Sequence edits to an antibody Fv modelled against a bacterial luciferase domain-containing protein

The starting design was an antibody Fv that sat against a largely helical surface of a bacterial luciferase domain-containing protein, making most of its contacts through the heavy chain.

Target sequence: MPDTLSPSQQITQAVTSWPGVEAGPGRRGEFAFTVSGREIGHLHGDHAAHFAFPKDVAASLKDEGRVVDHPVFPGKVGPAARRIADEQDIRAVIELMRLNYERVVARHGVPEAA

Starting design: VH: QVQLQESGPGLVKPSETLSLTCTVSGFSIKYSLWHWVRQAPGKGLEWLGVIFSDGDGKYNTPFTSRLTISVDTSKNQFSLKLSSVTAADTAVYYCARKYVTAFDHWGQGTLVTVSS VL: EIVLTQSPDFQSVTPKEKVTITCRASQSVGTSLHWYQQKPDQSPKLLIKHASTRNSGIPSRFSGSGSGTDFTLTINSLEAEDAATYYCQQSSRSGTTFGQGTKLEIK

The predicted pose of the binder on its target:
């Protein structure tokens, strides 16, 4: 077993450290992160992360090359994706999860823990 | 390096509108949420509100009728207007960035005195 | 609204002693509770985030604990430079609130 965390394990460790985040397998084999019952993003193995952003944020991120179109929804502004190839991509995915986390929490609050 | 700096008049007359601007450098304002916090002399910290990058805002309950927070993405700035001020609004006003749920960057603060 | 009540309001402390400050939330905030240090005429400085995680650059003598409604900031082996006012802060569905502050002074 390797001594280092895989890309998905590194992202999961960071994102689940945030108050109220739940993580788990989804219906289609993705690994999803939620807070307050709302998805902030999901992973496909160690190679891709998918998000939905507000259109103005998504457009800016795409213009800057930080995300690309979601492969299932080419041409749609809000759905977005990032390939995970290196440490820079891992950090970028964590930052992209943060954007949605903060929006959800600011609007809907952090769920109470047990 | 992310830096925030408040600017605006330090003296405001009662019943008028307090107006401040926070200039952000080293980070695009579109990619975070931006807050105002104040501190009356000798008192504690009081959260005023947050602005979302799309221009929507959420305000602390006592201020909902008097407070407007706005964002100007072209200047990388966000602003505060507090109407109908009284001496009770005299405070140091801070702009701040919240990262996840904690305030990791603060401006240096600007004192606004409400006086005739 | 979630009210944060700190204890004590004020404490005169001796260097090298252990200091404990508490923060009680009126409703559960999970681990969304953060601690700040503020010295006179300065902006607040983030010490502890998410109840127990030290912020980058914060000395190991500072630690945080708790979840839900009861939280503690501990300074092990107090130093003179730790004289300051300390605030807890939460973010929830009702907004953001701060505790009233705890002022530490050196004897």
């Amino acid at each position: 077993m390797p001594d280092t965390l895989s890309p998905s394990q590194q992202i999961t460790q960071a994102v689940t450290s945030w108050p109220g985040v739940e993580a788990g397998p989804g219906r289609r084999g993705e690994f999803a992160f939620t807070v307050s019952g709302r998805e902030i993003g999901h992973l496909h193995g160690d190679h891709a992360a998918h998000f939905a952003f507000p259109k103005d944020v998504a457009a800016s991120l795409k213009d800057e090359g930080r995300v690309v179109d979601h492969p299932v929804f080419p041409g749609k502004v809000g759905p977005a994706a990032r390939r995970i190839a290196d440490e820079q991509d891992i950090r970028a995915v964590i930052e992209l999860m943060r954007l949605n986390y903060e929006r959800v929490v600011a609007r809907h609050g952090v769920p109470e823990a047990a | 390096q992310v830096q925030l700096q408040e600017s605006g008049p330090g003296l405001v007359k009662p019943s008028e509108t307090l107006s401040l601007t926070c200039t952000v450098s080293g980070f695009s304002i579109k990619y975070s949420l931006w807050h105002w916090v104040r501190q009356a002399p000798g008192k504690g910290l009081e959260w005023l509100g947050v602005i979302f990058s799309d221009g929507d805002g959420k305000y602390n309950t006592p201020f909902t009728s008097r407070l407007t927070i706005s964002v100007d993405t072209s200047k990388n700035q966000f602003s505060l207007k507090l109407s109908s001020v009284t001496a009770a609004d005299t405070a140091v006003y801070y702009c701040a960035r919240k990262y996840v749920t904690a305030f990791d960057h603060w401006g240096q603060g600007t004192l606004v005195t409400v006086s005739s | 609204e979630i009210v944060l009540t700190q204890s004590p309001d004020f404490q005169s402390v001796t260097p090298k002693e252990k200091v404990t400050i508490t923060c009680r939330a009126s409703q559960s905030v999970g681990t969304s509770l953060h601690w700040y240090q503020q010295k006179p005429d300065q902006s607040p400085k983030l010490l502890i985030k998410h109840a127990s995680t030290r912020n980058s650059g914060i000395p190991s003598r500072f630690s945080g604990s708790g979840s839900g409604t009861d939280f503690t900031l501990t300074i092990n082996s107090l130093e003179a430079e730790d004289a300051a006012t300390y605030y807890c802060q939460q973010s929830s569905r009702s907004g953001t609130t701060f505790g009233q502050g705890t002022k530490l002074e050196i004897k």

All structures and changes in binding described here were computed, and none was checked by experiment. Binder residues carry the prefix H: (heavy) or L: (light), target residues carry none, and numbering is sequential along each chain.

CDR-H1 lay against S60, L61, E64, L99 and E102, while CDR-H2 met A106 and R107. CDR-H3 reached W18 and the stretch from E95 to E102, and the light chain touched P19 and E112. Each candidate was made from, and compared with, the best design so far, termed the baseline.

The first candidate carried H:S53D, at a CDR-H2 serine that grazed D56 and V57. Predicted affinity increased, and the edit was kept. The aspartate rested against V57 and formed a salt bridge with R103, suggesting a benefit from longer reach and complementary charge.

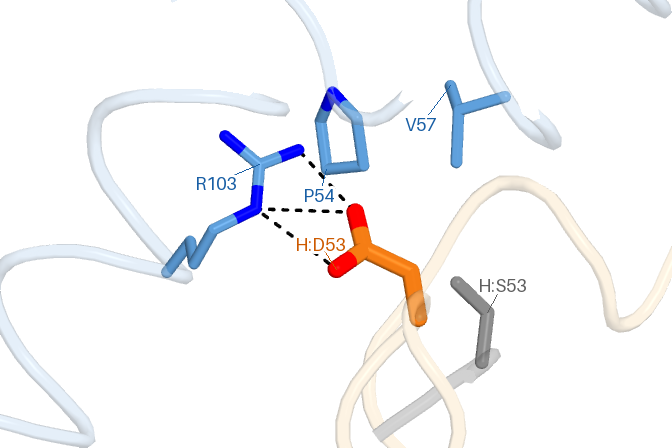
H:S53D near P54, V57 and R103, with the old side chain gray, the new one orange and target residues blue. These views use one predicted model apiece and draw its polar contacts as dashes; the description keeps to bonds found in a majority of the models.

H:Y31L replaced a CDR-H1 tyrosine that contacted S60, L61 and L99 and hydrogen-bonded to E64. This candidate was predicted to bind better and became the baseline. Leucine lay against R66 and retained a backbone hydrogen bond with R98, while H:D53 gained contact with L99. The smaller residue may have let the loops settle more favorably.

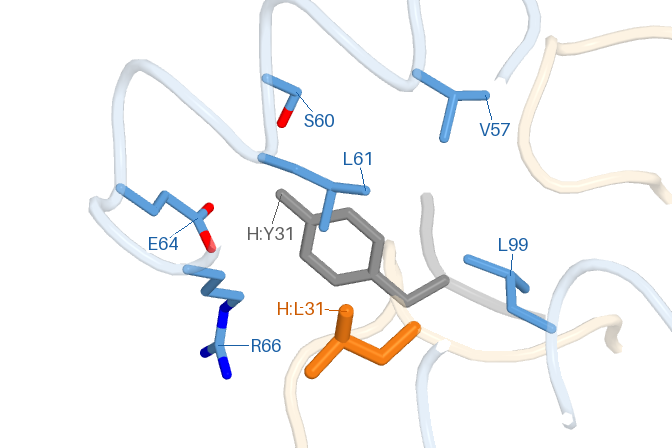
H:Y31L among S60, L61, E64, R66 and L99.

The next candidate combined H:D53N, H:K58L and H:D104A. H:D53 had engaged V57, L99 and R103, H:K58 had hydrogen-bonded to the A106 backbone, and H:D104 had no lasting contact. The combination was expected to help, and all three edits were carried forward. Asparagine kept only V57, leucine skimmed A106 and alanine stayed clear of the target. H:L33 gained R103 and H:T101 gained P19, but several polar bonds disappeared and H:R97 approached the like-charged R98, so the contacts offered no clear explanation.

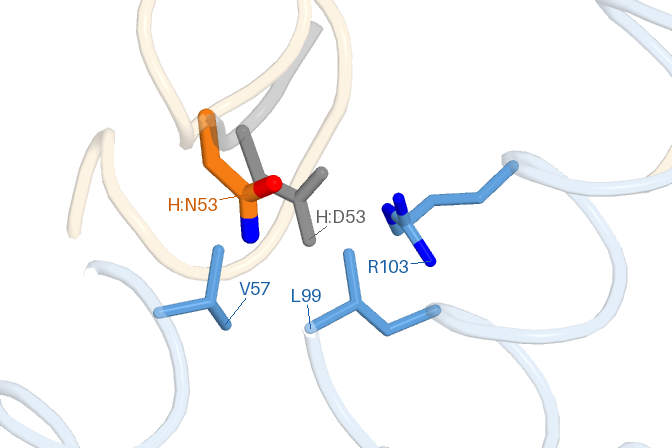
H:D53N beside V57, L99 and R103.

In CDR-H3, H:K98M replaced a lysine in marginal contact with E102. Predicted affinity decreased, so the lysine stayed. Methionine touched E102 just as lightly, while H:T101 lost P19 and L:S94 lost a hydrogen bond to the A106 backbone. A positive charge near E102 may have been useful even without a salt bridge.

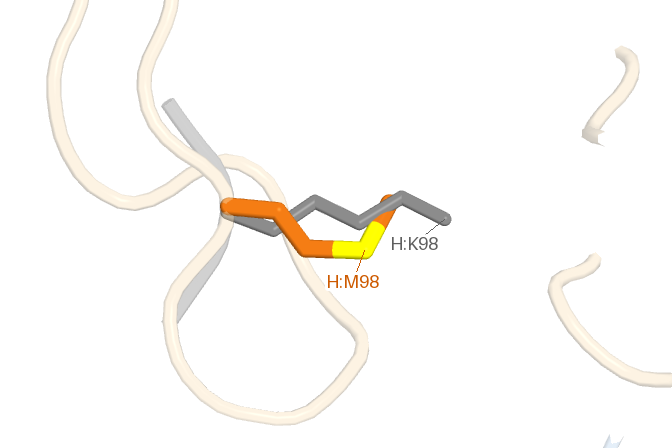
The side chains exchanged in H:K98M.

H:Y99D altered the neighboring tyrosine, which leaned on R98. Predicted binding was about the same, and the baseline stood. Aspartate formed a salt bridge with R98, apparently an even trade for the aromatic contact.

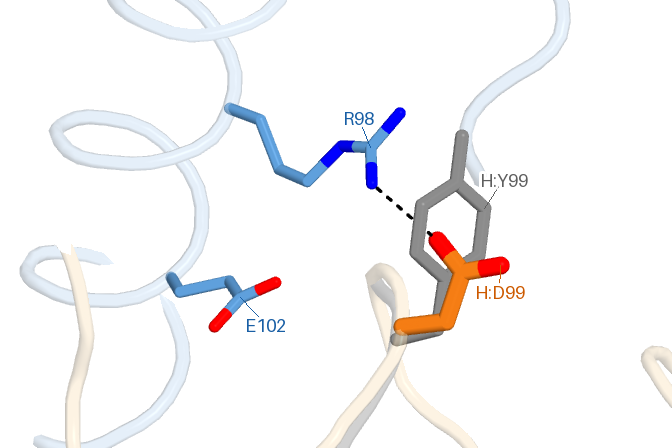
H:Y99D with R98 and E102.

H:S32A removed the hydroxyl from a CDR-H1 serine that brushed R98, L99 and E102. The edit was expected neither to help nor to hurt and was not kept. Alanine retained faint contact with L99, and the hydroxyl had probably contributed little.

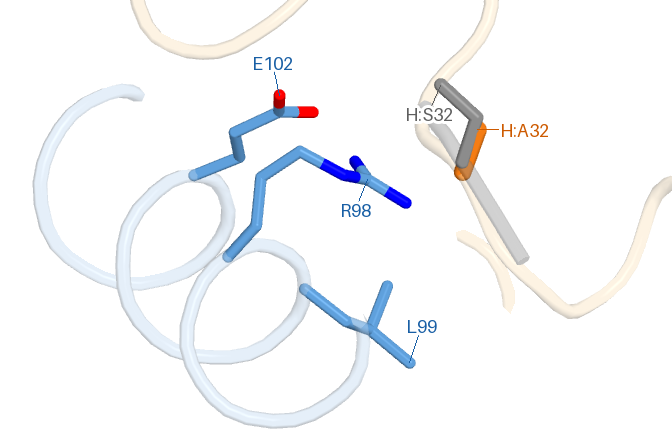
H:S32A near R98, L99 and E102.

H:L31W, H:F52W, H:D56Q and L:S91Y were tried together. In the baseline, H:L31 met R66, H:F52 covered R103, A106 and R107, H:D56 paired with R107, and L:S91 grazed V110. The candidate was expected to be a far weaker binder and was set aside. It could not be placed reliably on the target. Crowding by three larger aromatic residues or removal of the salt bridge could have been responsible.

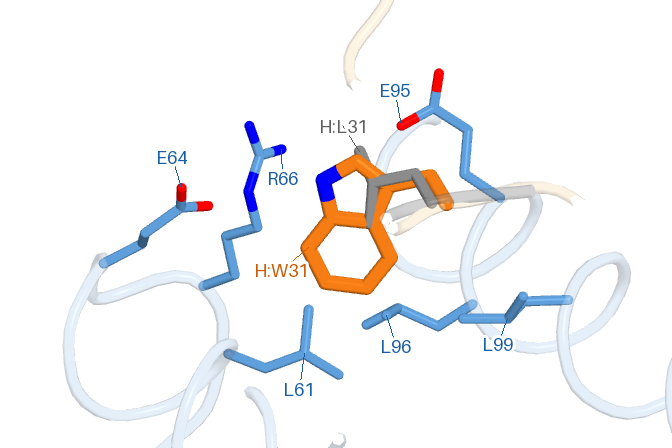
H:L31W overlaid on the baseline pose, among L61, E64, R66 and L99.

Another set comprised H:L33K, H:D56W, L:S28Y and L:R93S. H:L33 had rested on E102 and R103, H:D56 had paired with R107, L:S28 had hydrogen-bonded to E112, and L:R93 had skimmed V105, G109 and E112. Predicted affinity fell sharply, and the baseline was retained. No dependable binding geometry emerged. Placing lysine near R103 while removing an acid beside R107 plausibly mismatched this basic patch, although neither edit was isolated.

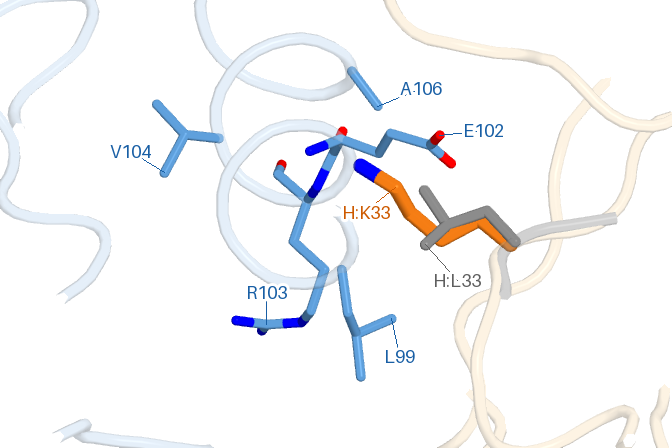
H:L33K overlaid on the baseline pose, near E102, R103 and A106.

H:L31S, H:R97K, L:V29I and L:H50N changed residues that respectively contacted R66, lay near R98, brushed E112 and rested on P19. This candidate was predicted to bind about as well as the baseline and was not adopted. Serine hydrogen-bonded to R66, lysine made no lasting contact, isoleucine still brushed E112, and asparagine only just reached P19. Reduced charge repulsion may have offset lost packing.

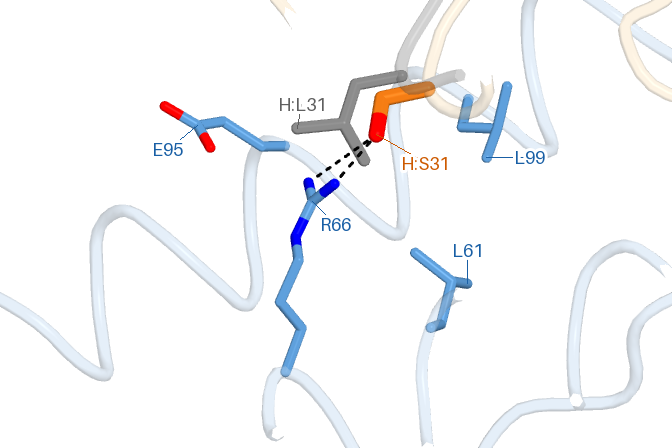
H:L31S with L61, R66, E95 and L99.

H:L33I, H:R97M, H:V100A and L:S94K followed. H:L33 had contacted E102 and R103, H:R97 had neighbored R98, H:V100 had nestled against W18, R98 and Y101, and L:S94 had hydrogen-bonded to the backbone of A106 and R107. Predicted affinity hardly moved, leaving the baseline in place. Isoleucine preserved the leucine's contacts and methionine removed the like charge, but alanine kept only W18 and a backbone bond to E102, and lysine disengaged. New hydrogen bonds from the heavy chain to R98 perhaps compensated.

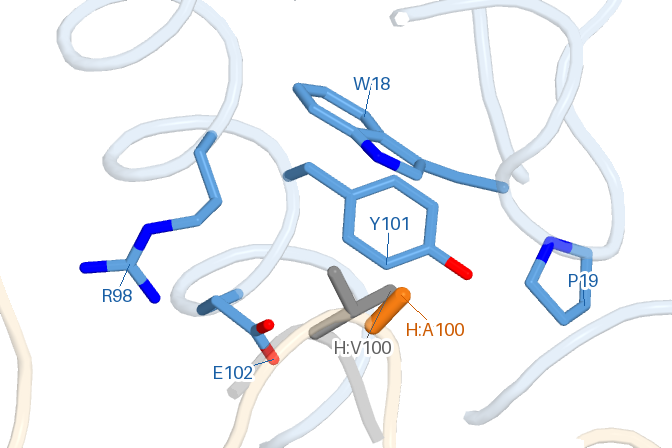
H:V100A beside W18, R98, Y101 and E102.

A further candidate joined H:L33Y, H:Y99P, H:V100T and L:S28Y. These edits affected the leucine on E102 and R103, the tyrosine on R98, the valine against W18, R98 and Y101, and the serine bonded to E112. The set was expected to hurt greatly and was dropped. Its modelled placement was too uncertain to assign contacts. Proline may have distorted CDR-H3, or the new tyrosines may have lacked room.

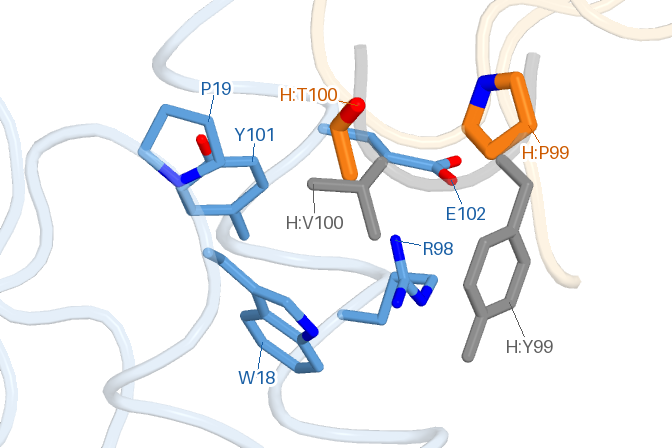
H:V100T and H:Y99P near W18, R98, Y101 and E102.

H:L31A shortened the leucine that lay against R66. The result was expected to be a weaker binder, and leucine was retained. Alanine made only glancing contact with L61, R66 and L99. It probably left space unfilled, a cost not recovered by new bonds from H:S28 to E64 and from H:K30 to the target's D56.

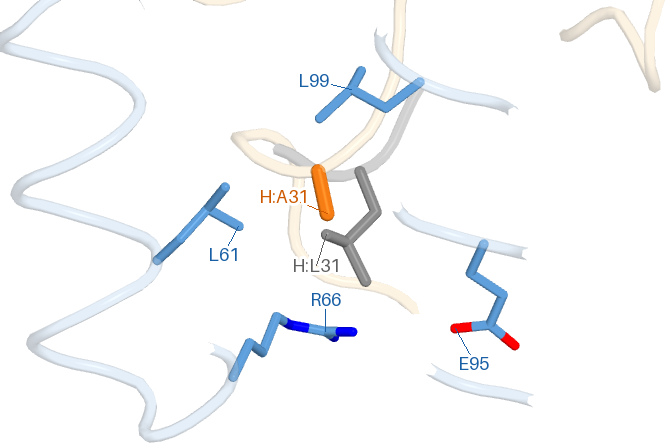
H:L31A among L61, R66, E95 and L99.

H:D54N neutralized a CDR-H2 aspartate resting on P54. This candidate was predicted to bind far worse and was discarded. Asparagine merely skimmed P54, D56 and V57, and H:T101 lost P19, modest changes for so large an effect. Because the two side chains are similar in size, the likelier cause was the loss of negative charge near R103 and R107.

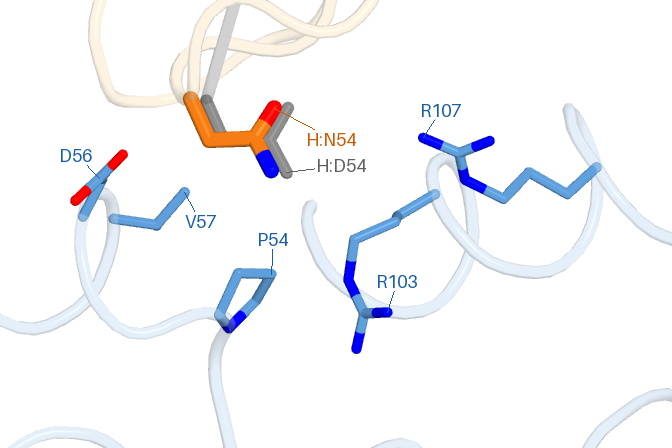
H:D54N with P54, V57, R103 and R107.

H:L31D put an acid in place of the leucine contacting R66. Predicted affinity decreased, and the edit was not kept. Aspartate formed a salt bridge with R66 and a backbone hydrogen bond with R98, while L:S94 lost its bond to A106. The ion pair may not have repaid the cost of stripping water from a charge near L61 and L99.

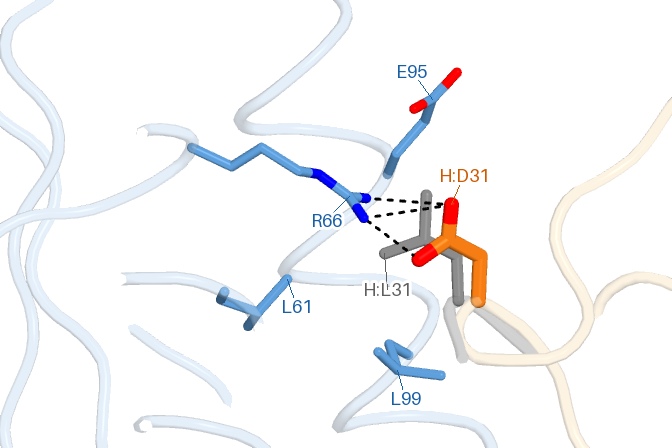
H:L31D beside L61, R66, E95 and L99.

H:N53Q lengthened the amide side chain touching V57. No appreciable change in binding was predicted, and asparagine remained. Glutamine reached L99 and R103 as well, a gain possibly balanced by its greater flexibility or by H:T101 losing P19.

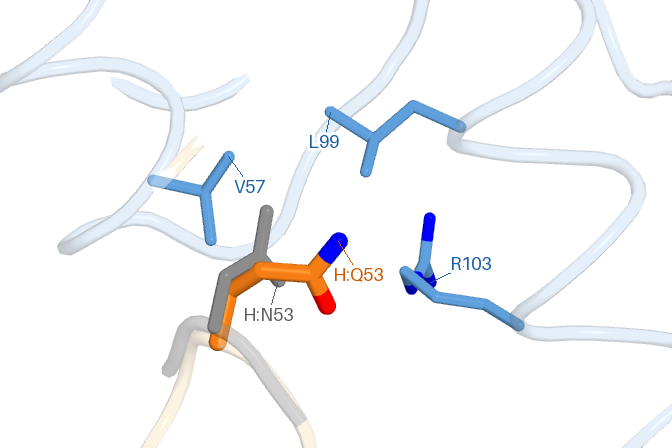
H:N53Q near V57, L99 and R103.

H:F27W, H:K30I, H:Y99D and L:S92A were then combined. H:F27 had grazed E95 and R98, H:K30 had bonded to S60 and E64, H:Y99 had leaned on R98, and L:S92 had shared a backbone hydrogen bond with V110. The candidate was expected to be a stronger binder and became the baseline. Tryptophan settled against E95, isoleucine covered V57, S60 and L61, and H:S28 gained a hydrogen bond to E64. Aspartate paired with R98, and alanine preserved the backbone bond. Since H:Y99D alone had been neutral, improved CDR-H1 packing was a plausible but unisolated cause.

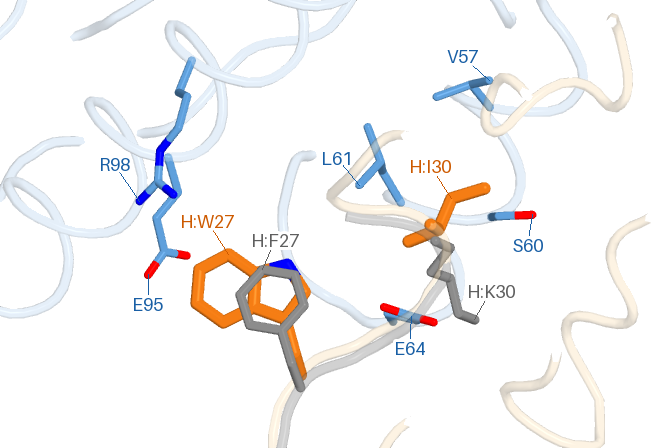
H:K30I and H:F27W with V57, S60, L61, E64, E95 and R98.

This last candidate was the best overall and was predicted to bind far better than the starting design. It carried H:F27W, H:K30I, H:Y31L, H:S53N, H:K58L, H:Y99D, H:D104A and L:S92A.

Final design: VH: QVQLQESGPGLVKPSETLSLTCTVSGWSIILSLWHWVRQAPGKGLEWLGVIFNDGDGLYNTPFTSRLTISVDTSKNQFSLKLSSVTAADTAVYYCARKDVTAFAHWGQGTLVTVSS VL: EIVLTQSPDFQSVTPKEKVTITCRASQSVGTSLHWYQQKPDQSPKLLIKHASTRNSGIPSRFSGSGSGTDFTLTINSLEAEDAATYYCQQSARSGTTFGQGTKLEIK

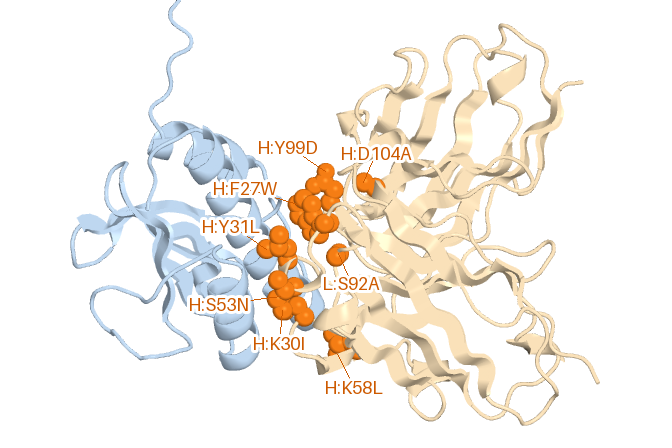
The final complex, with the target pale blue, the binder pale orange and side chains that differ from the start as orange spheres.

The predictions favored a binder that offered nonpolar side chains to the surface from V57 to R66 and acids to R103 and R107. In CDR-H1 this meant H:I30 and H:L31, the latter preferred over tyrosine, alanine and aspartate, although serine was tolerated alongside other edits. In CDR-H2 it meant a polar residue at H:53 long enough to reach V57, together with H:D54 and H:D56, which paired with R103 and R107 in the final model. H:L33, H:F52 and H:V100 supplied nonpolar packing, H:99 accepted tyrosine or aspartate against R98, and the light chain added hydrogen bonds to A106, V110 and E112. The predictions argued against neutralizing H:K98 or, above all, H:D54 and, less conclusively, against introducing several bulky aromatic residues at once around H:L33, H:F52, H:D56 and L:S28.